How does an antibody grip a surface that mixes charged side chains, exposed backbone and small hydrophobic patches? Every polar group it covers gives up water and needs a partner in return. That was the problem posed by this site on a bacterial ribosomal-protein-alanine N-acetyltransferase.

Here is the target: MGYKLDKDEIKNGYTTEAVKRGIDIIFNDFKLHRIEANIMPKNKPSLKVVEKLGFYNEGIAYKYLKINGKWEDHIHMVLLNDKV

And here is the starting antibody Fv: VH: QVQLTESGPGLVAPSQSLSITCTVSGFSLTDYNIHWVRQPPGKGLEWLVVILVGGNAKYNSALKSRLSISKDNSKSQVFLKMNSLQTDDTAMYYCARNASFDYWGQGTTLTVSS VL: DIELTQSPATLSVTPGDSVSLSCRASQSIYVLLHWYQQKSHESPRLLIKYADDLESGIPSRFSGSGSGTDFTLSINSVETEDFGMYFCQQDLRPPYTFGGGTKLEIK

Predicted complex (target, then binder):
Amino acid sequence: MGYKLDKDEIKNGYTTEAVKRGIDIIFNDFKLHRIEANIMPKNKPSLKVVEKLGFYNEGIAYKYLKINGKWEDHIHMVLLNDKV
Amino acid sequence: QVQLTESGPGLVAPSQSLSITCTVSGFSLTDYNIHWVRQPPGKGLEWLVVILVGGNAKYNSALKSRLSISKDNSKSQVFLKMNSLQTDDTAMYYCARNASFDYWGQGTTLTVSS
Amino acid sequence: DIELTQSPATLSVTPGDSVSLSCRASQSIYVLLHWYQQKSHESPRLLIKYADDLESGIPSRFSGSGSGTDFTLSINSVETEDFGMYFCQQDLRPPYTFGGGTKLEIK
Repeated sequence: MGYKLDKDEIKNGYTTEAVKRGIDIIFNDFKLHRIEANIMPKNKPSLKVVEKLGFYNEGIAYKYLKINGKWEDHIHMVLLNDKV
Repeated sequence: QVQLTESGPGLVAPSQSLSITCTVSGFSLTDYNIHWVRQPPGKGLEWLVVILVGGNAKYNSALKSRLSISKDNSKSQVFLKMNSLQTDDTAMYYCARNASFDYWGQGTTLTVSS
Repeated sequence: DIELTQSPATLSVTPGDSVSLSCRASQSIYVLLHWYQQKSHESPRLLIKYADDLESGIPSRFSGSGSGTDFTLSINSVETEDFGMYFCQQDLRPPYTFGGGTKLEIK
């Protein structure tokens, strides 16, 4: 069971603290095993936020979403809950 | 202040096993992934393994059969083992933080020699 | 495995010169490339992450550029403290390979 971070949450530049608080709720309150963040490679601010939170690059979602008429690759960044 | 410190046996005979420890301070192992990287004398850097915040590991496939990694979050320690050592495993062994390796330990030298 | 090829292997310069170091990936790594400096008898130090983002505390004479397969580290007006080894490293997928390095040495 997992949770996916919305691209709008990441694109809107949530602080590392806000994202960490959300993770704590998802893992501790909802007991989910996995959080995914699917991030366009050019979105360096979001990559830096998830890197600081211990996310791991699990792979590439080729042509994951159509944005402005073009299918864009996304990086699957994953955080696992070892207590579930 | 963020610090990583490696400790290990220094000299090991061929066919024996390596055990080295990375002790961290200034951050929690529940928040950061830890990587091991080695550097043979006068040569480049070779990535070995990462232990993720959740406790899972990803190994360099060329070495996977000989490597294992674990950690103790409460002791702030990461443990690397490598079996079946040969002379070409002689290198400096580093632990480093995050996928962009923003902090490195000072390294610990392993010499594999009869 | 993703191979990273650094060139040149050695760059001999006089302090004050400006230089560019090349790193080429065997396949697209997008912008997931980091640059490190390693001085003699020291651990590597992160200079630039994600191709062009200068790490805090690194002098502004260092800059990075590139995406896809071709990446460049530039040093504007080399100082005596800059001599040493420079490595690129990809962060797209395991094994997180390094380039073979470029040695920056005094002419």

All the structures and binding outcomes here came from computation, not measurement. Numbering runs sequentially along each chain. Antibody residues carry VH or VL, and those without a prefix belong to the target.

At the outset, CDR-L2 and CDR-H3 faced the target helix bearing K44, K48 and E51. CDR-H1 and CDR-H2 met G54 and Y56, while CDR-L1 reached P41 and D73.

We begin with VH A99->E / VL Y30->W / VL Y50->R / VL L92->I. The alanine had grazed E51, and the leucine had met N57 and I60. VL Y30 had packed against P41 and I60, and VL Y50 against K44, L47 and K48, with hydrogen bonds to D73 and E51 respectively. The predicted effect was neutral. The pose shifted, with the tryptophan still bonding to D73, the arginine pairing with E51, and VH N33 trading the backbone of G54 for that of N57. Gains and losses may have cancelled, and the starting design remained the current lead.

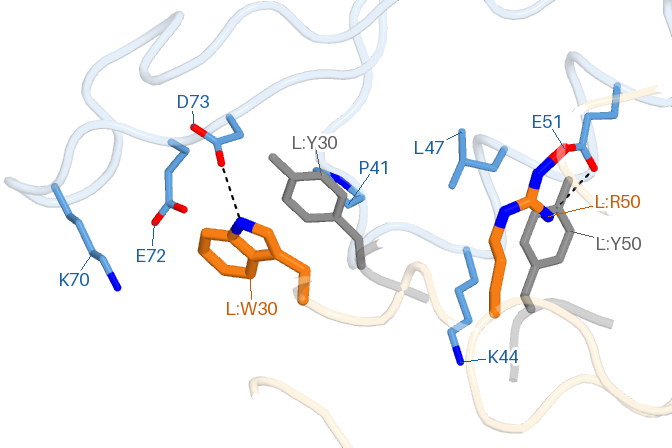
VL Y50->R and VL Y30->W near P41, K44, L47, E51 and D73, with old side chains gray, new ones orange and target residues blue. Each close-up shows one of several predicted models, with close polar atoms joined by dashes; a bond that most other predictions lack is treated as absent in the text.

Next came VH N33->Q / VL D52->Y. The asparagine, in CDR-H1, had hydrogen-bonded to the backbone of G54, and the aspartate, in CDR-L2, had formed a salt bridge with K44. This variant scored far below the current lead. No reliable pose emerged, and either larger side chain could have been responsible.

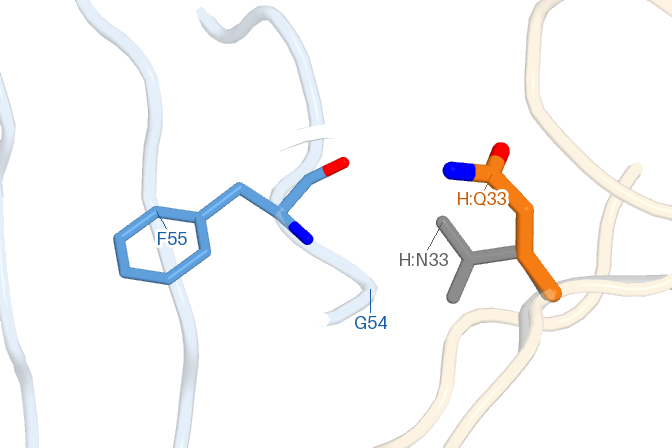
VH N33->Q beside G54 and F55, overlaid on the earlier pose.

What about VH N33->A alone, removing the amide that met G54? It was a much poorer predicted binder. The complex could not be modelled with confidence, suggesting that this short polar side chain anchored the antibody to exposed backbone.

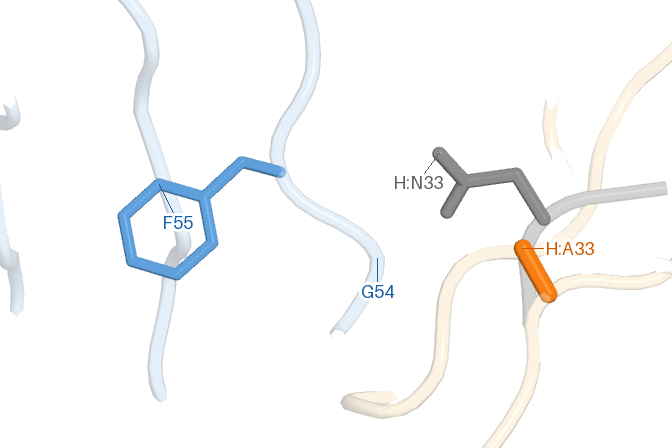
VH N33->A beside G54 and F55.

In VH D31->E / VH V53->Y / VH A99->K / VL L32->T, the original residues had, respectively, paired with K20, packed against G54, brushed E51 and rested on I75. The combination was predicted to be deleterious. Its placement was uncertain; crowding by the tyrosine was one possibility among several.

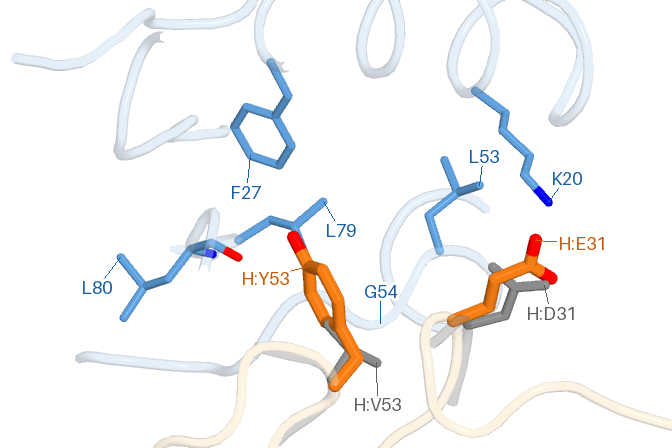
VH V53->Y and VH D31->E near K20, G54, L79 and L80, overlaid on the earlier pose.

VL D52->A removed the carboxylate that paired with K44. It scored level with the current lead. The alanine hardly reached the lysine and VL Y50 lost its bond to E51, but VL D53 picked up K44, probably covering for its neighbour.

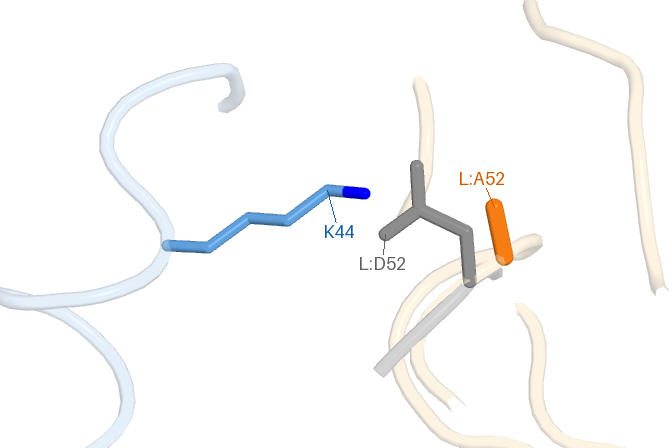
VL D52->A beside K44.

VL Y50->N / VL L92->T shrank the ring lying along the helix and the CDR-L3 leucine lying against I60. The predicted effect was strongly negative. With no dependable structure, lost nonpolar surface at either position was only a plausible explanation.

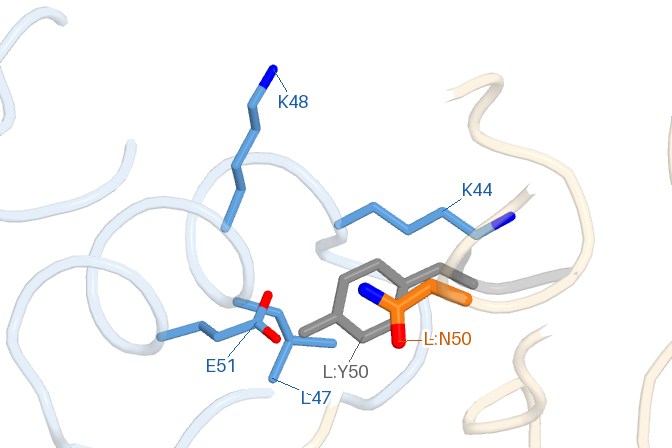
VL Y50->N among K44, L47, K48 and E51.

Then came VH K58->Y / VH S100->K / VL Y30->F / VL D53->Y. In order, the old residues had packed against Y56, hydrogen-bonded to E51, hydrogen-bonded to D73 and paired with K48. By the score, this variant was far inferior. It had no trustworthy pose. Several polar partners had been altered together, so none could be singled out.

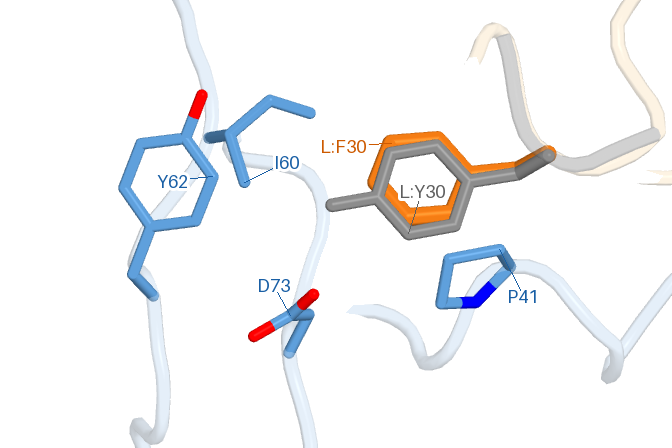
VL Y30->F near P41, I60, Y62 and D73, overlaid on the earlier pose.

VH Y32->K replaced a CDR-H1 ring that had only skimmed K52. It scored far above the starting design and became the current lead. The new lysine hydrogen-bonded to the backbone of K52. Carbonyls near the end of a helix often lack partners, which may explain why a flexible, positive donor suited this spot.

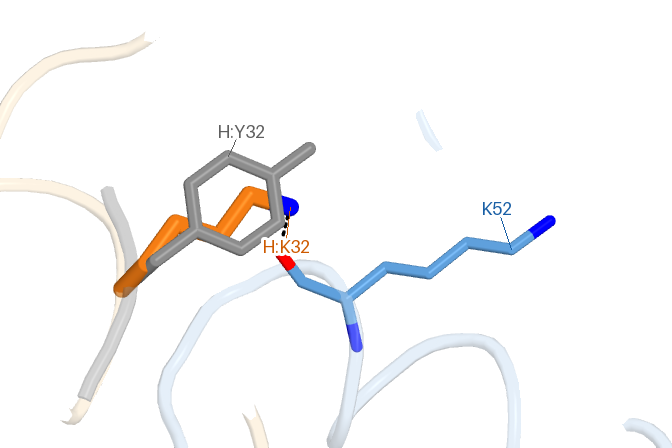
VH Y32->K beside K52.

VL Y30->R exchanged the CDR-L1 ring touching P41, I60 and D73 for another positive side chain. This was predicted to be highly deleterious. No convincing pose was found. Arginine could in principle have paired with D73, so the site probably wanted an aromatic face too, as the earlier tryptophan had offered.

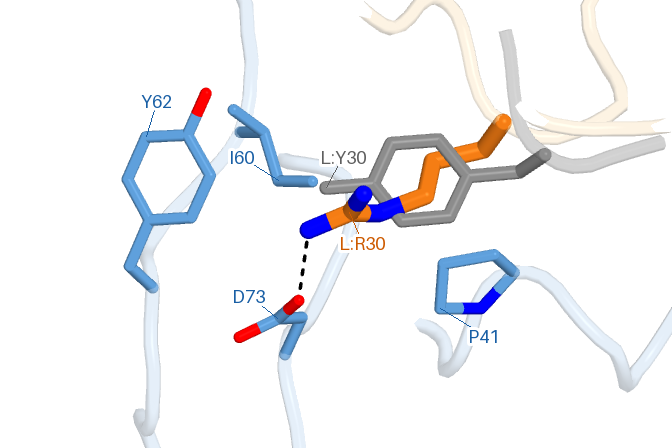
VL Y30->R near P41, I60, Y62 and D73.

VH S100->H / VL Y50->N changed two residues that hydrogen-bonded to E51, one from each chain. The pair scored well below the current lead, by a wide margin. The binding geometry was unresolved, though disturbing both partners of one carboxylate could have been costly.

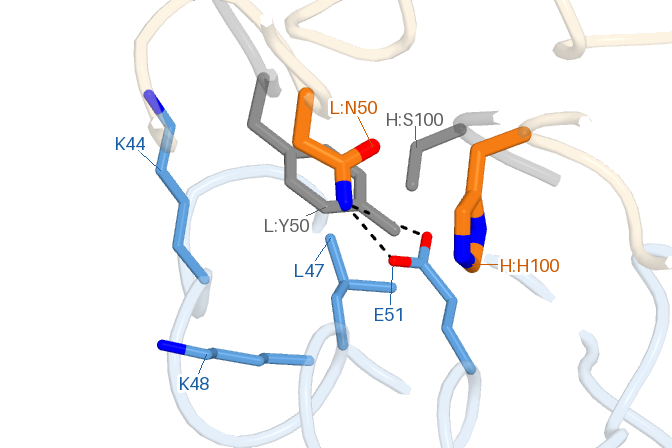
VL Y50->N and VH S100->H near K44, L47, K48 and E51.

Consider now VH A99->S / VL D52->S / VL D91->T / VL P94->D. The alanine by then made a backbone hydrogen bond with E51, and VL D52 paired with K44; the two CDR-L3 residues lightly touched N57 and Y56. This variant was a better predicted binder and became the current lead. VH S99 kept the E51 contacts, VL S52 hydrogen-bonded to K44, VL D53 added a salt bridge to K44, and VH V50 settled against Y56. These adjustments may have helped collectively, but no single replacement could claim the credit.

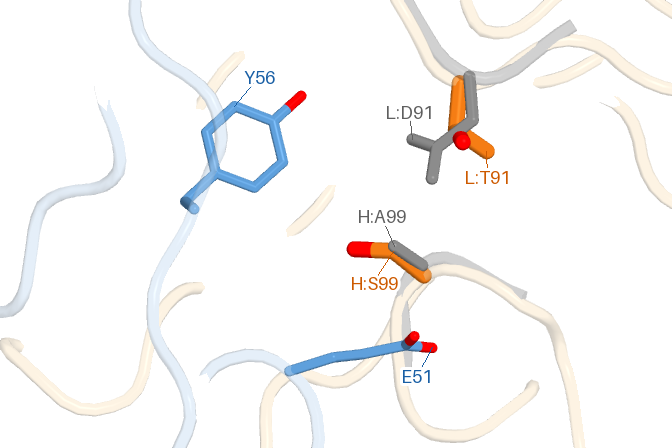
VH A99->S and VL D91->T with E51 and Y56.

In VL L32->Q / VL Y50->N / VL S52->Y / VL Y96->V, the leucine had been making only glancing contacts, the serine had bonded to K44, and the tyrosines had covered the helix and Y56. The predicted effect was large and negative. The glutamine reached I75, but the other three scarcely met the target, and VH D31 lost K20. All three variants containing VL Y50->N had fared badly, implicating the missing ring without isolating it.

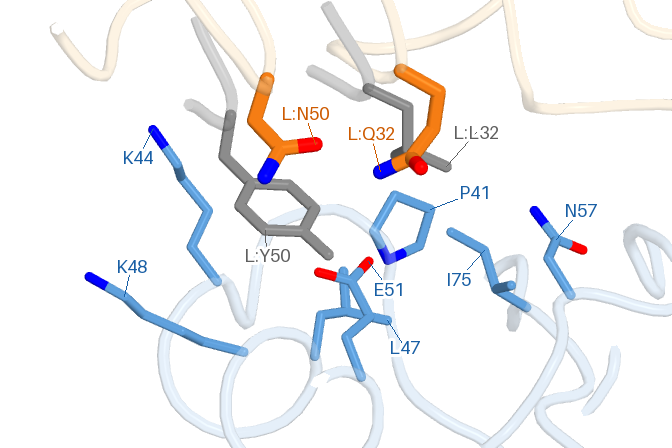
VL Y50->N and VL L32->Q near P41, K44, L47, E51 and I75.

VH G54->A / VL Y96->L changed a CDR-H2 glycine just within reach of L80 and D82, and the CDR-L3 ring against Y56. The pair was superior by the score and became the current lead. The new methyl group packed against L80, plausibly burying a little more hydrophobic surface. The leucine largely withdrew from Y56 as VL D94 moved in, so either replacement might have contributed.

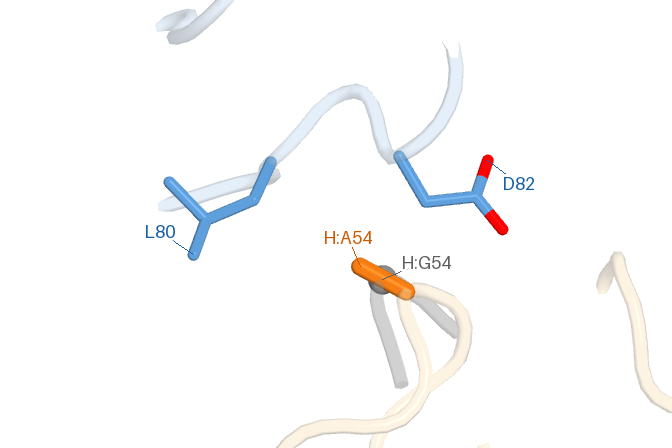
VH G54->A beside L80 and D82.

VL K49->S / VL S52->N involved a framework lysine lying against K48 and the serine bonded to K44. It was predicted to be neutral and was not kept. The asparagine preserved the hydrogen bond, while the new serine lost most contact with K48, which apparently mattered little.

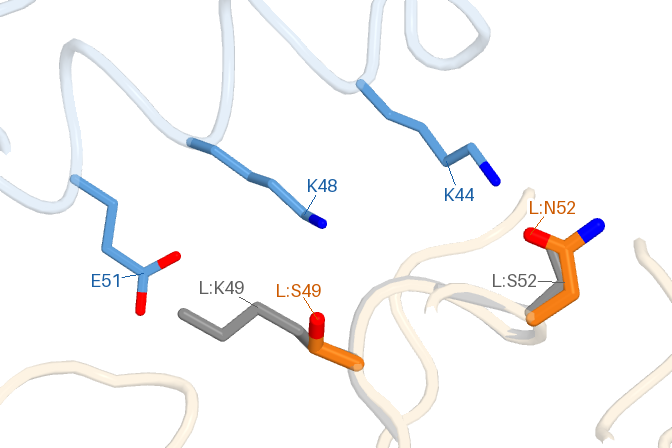
VL S52->N and VL K49->S near K44, K48 and E51.

With VH V50->P / VL L92->I, the valine had touched Y56, and the leucine had touched I60 and made a backbone hydrogen bond with N57. The score barely moved, and the current lead stood. Those contacts survived and the isoleucine added I75, suggesting some tolerance among nonpolar shapes.

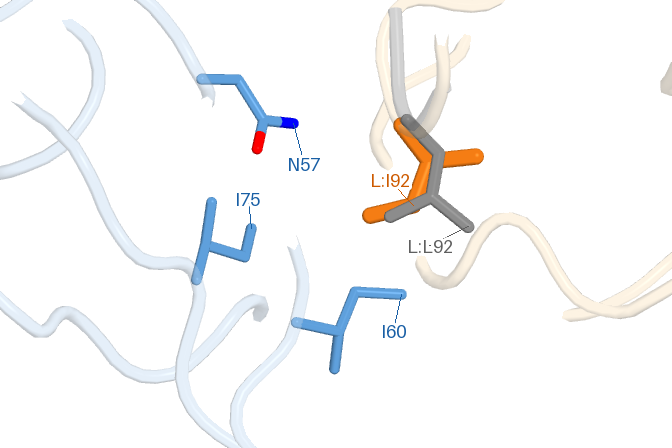
VL L92->I near N57, I60 and I75.

VL D53->E lengthened the acid bridging K44 and K48. It was neither a better nor a poorer predicted binder, and was set aside. Both salt bridges remained, presumably because the flexible lysines could accommodate either length.

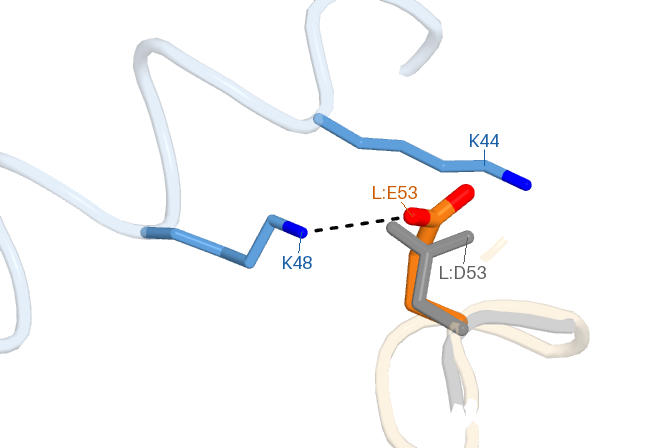
VL D53->E with K44 and K48.

VH D31->N / VL S52->G altered the salt bridge to K20 and the hydrogen bond to K44. This variant scored about the same as the current lead, which stayed. Both interactions disappeared, perhaps cheaply because water can satisfy exposed lysines.

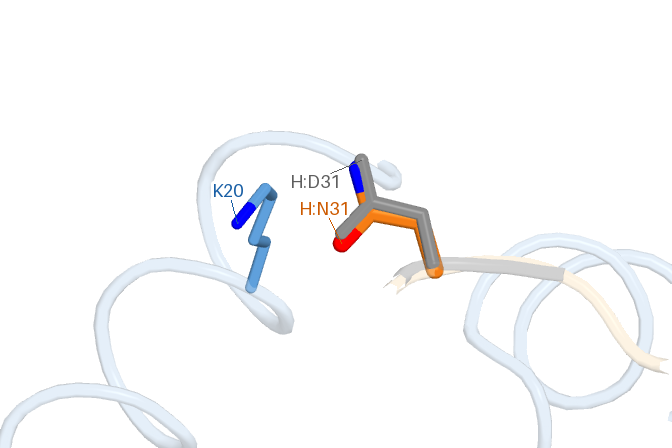
VH D31->N beside K20.

The best design therefore carried VH Y32->K / VH G54->A / VH A99->S / VL D52->S / VL D91->T / VL P94->D / VL Y96->L. It scored far above the start, with a confidently modelled interface.

Here is its sequence: VH: QVQLTESGPGLVAPSQSLSITCTVSGFSLTDKNIHWVRQPPGKGLEWLVVILVAGNAKYNSALKSRLSISKDNSKSQVFLKMNSLQTDDTAMYYCARNSSFDYWGQGTTLTVSS VL: DIELTQSPATLSVTPGDSVSLSCRASQSIYVLLHWYQQKSHESPRLLIKYASDLESGIPSRFSGSGSGTDFTLSINSVETEDFGMYFCQQTLRDPLTFGGGTKLEIK

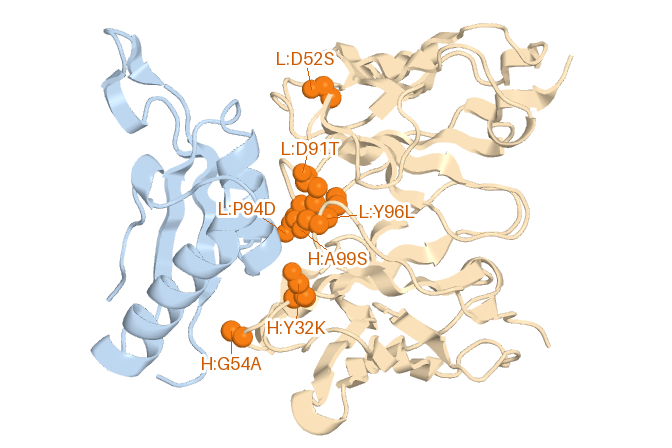
The final complex, with the target pale blue, the antibody pale orange and the changed side chains as orange spheres.

So what did this target want? The predictions favored hydrogen-bond donors aimed at its backbone: lysine at VH 32 for K52 and asparagine at VH 33 for G54. They favored an aromatic donor at VL 30 for P41 and D73. Less directly, they supported a long or aromatic side chain at VL 50 that could cover L47 and reach E51, small serines at VH 99 and VH 100 beside that glutamate, and modest nonpolar groups at VH 54 and VL 92 against L80 and I60.

Either acid served at VL 53, while VL 52 accepted several small residues and the K20 salt bridge appeared dispensable. The predictions argued most clearly against alanine at VH 33 and arginine at VL 30. They also disfavored asparagine at VL 50 and tyrosine at VL 52, although those were only tried alongside other replacements.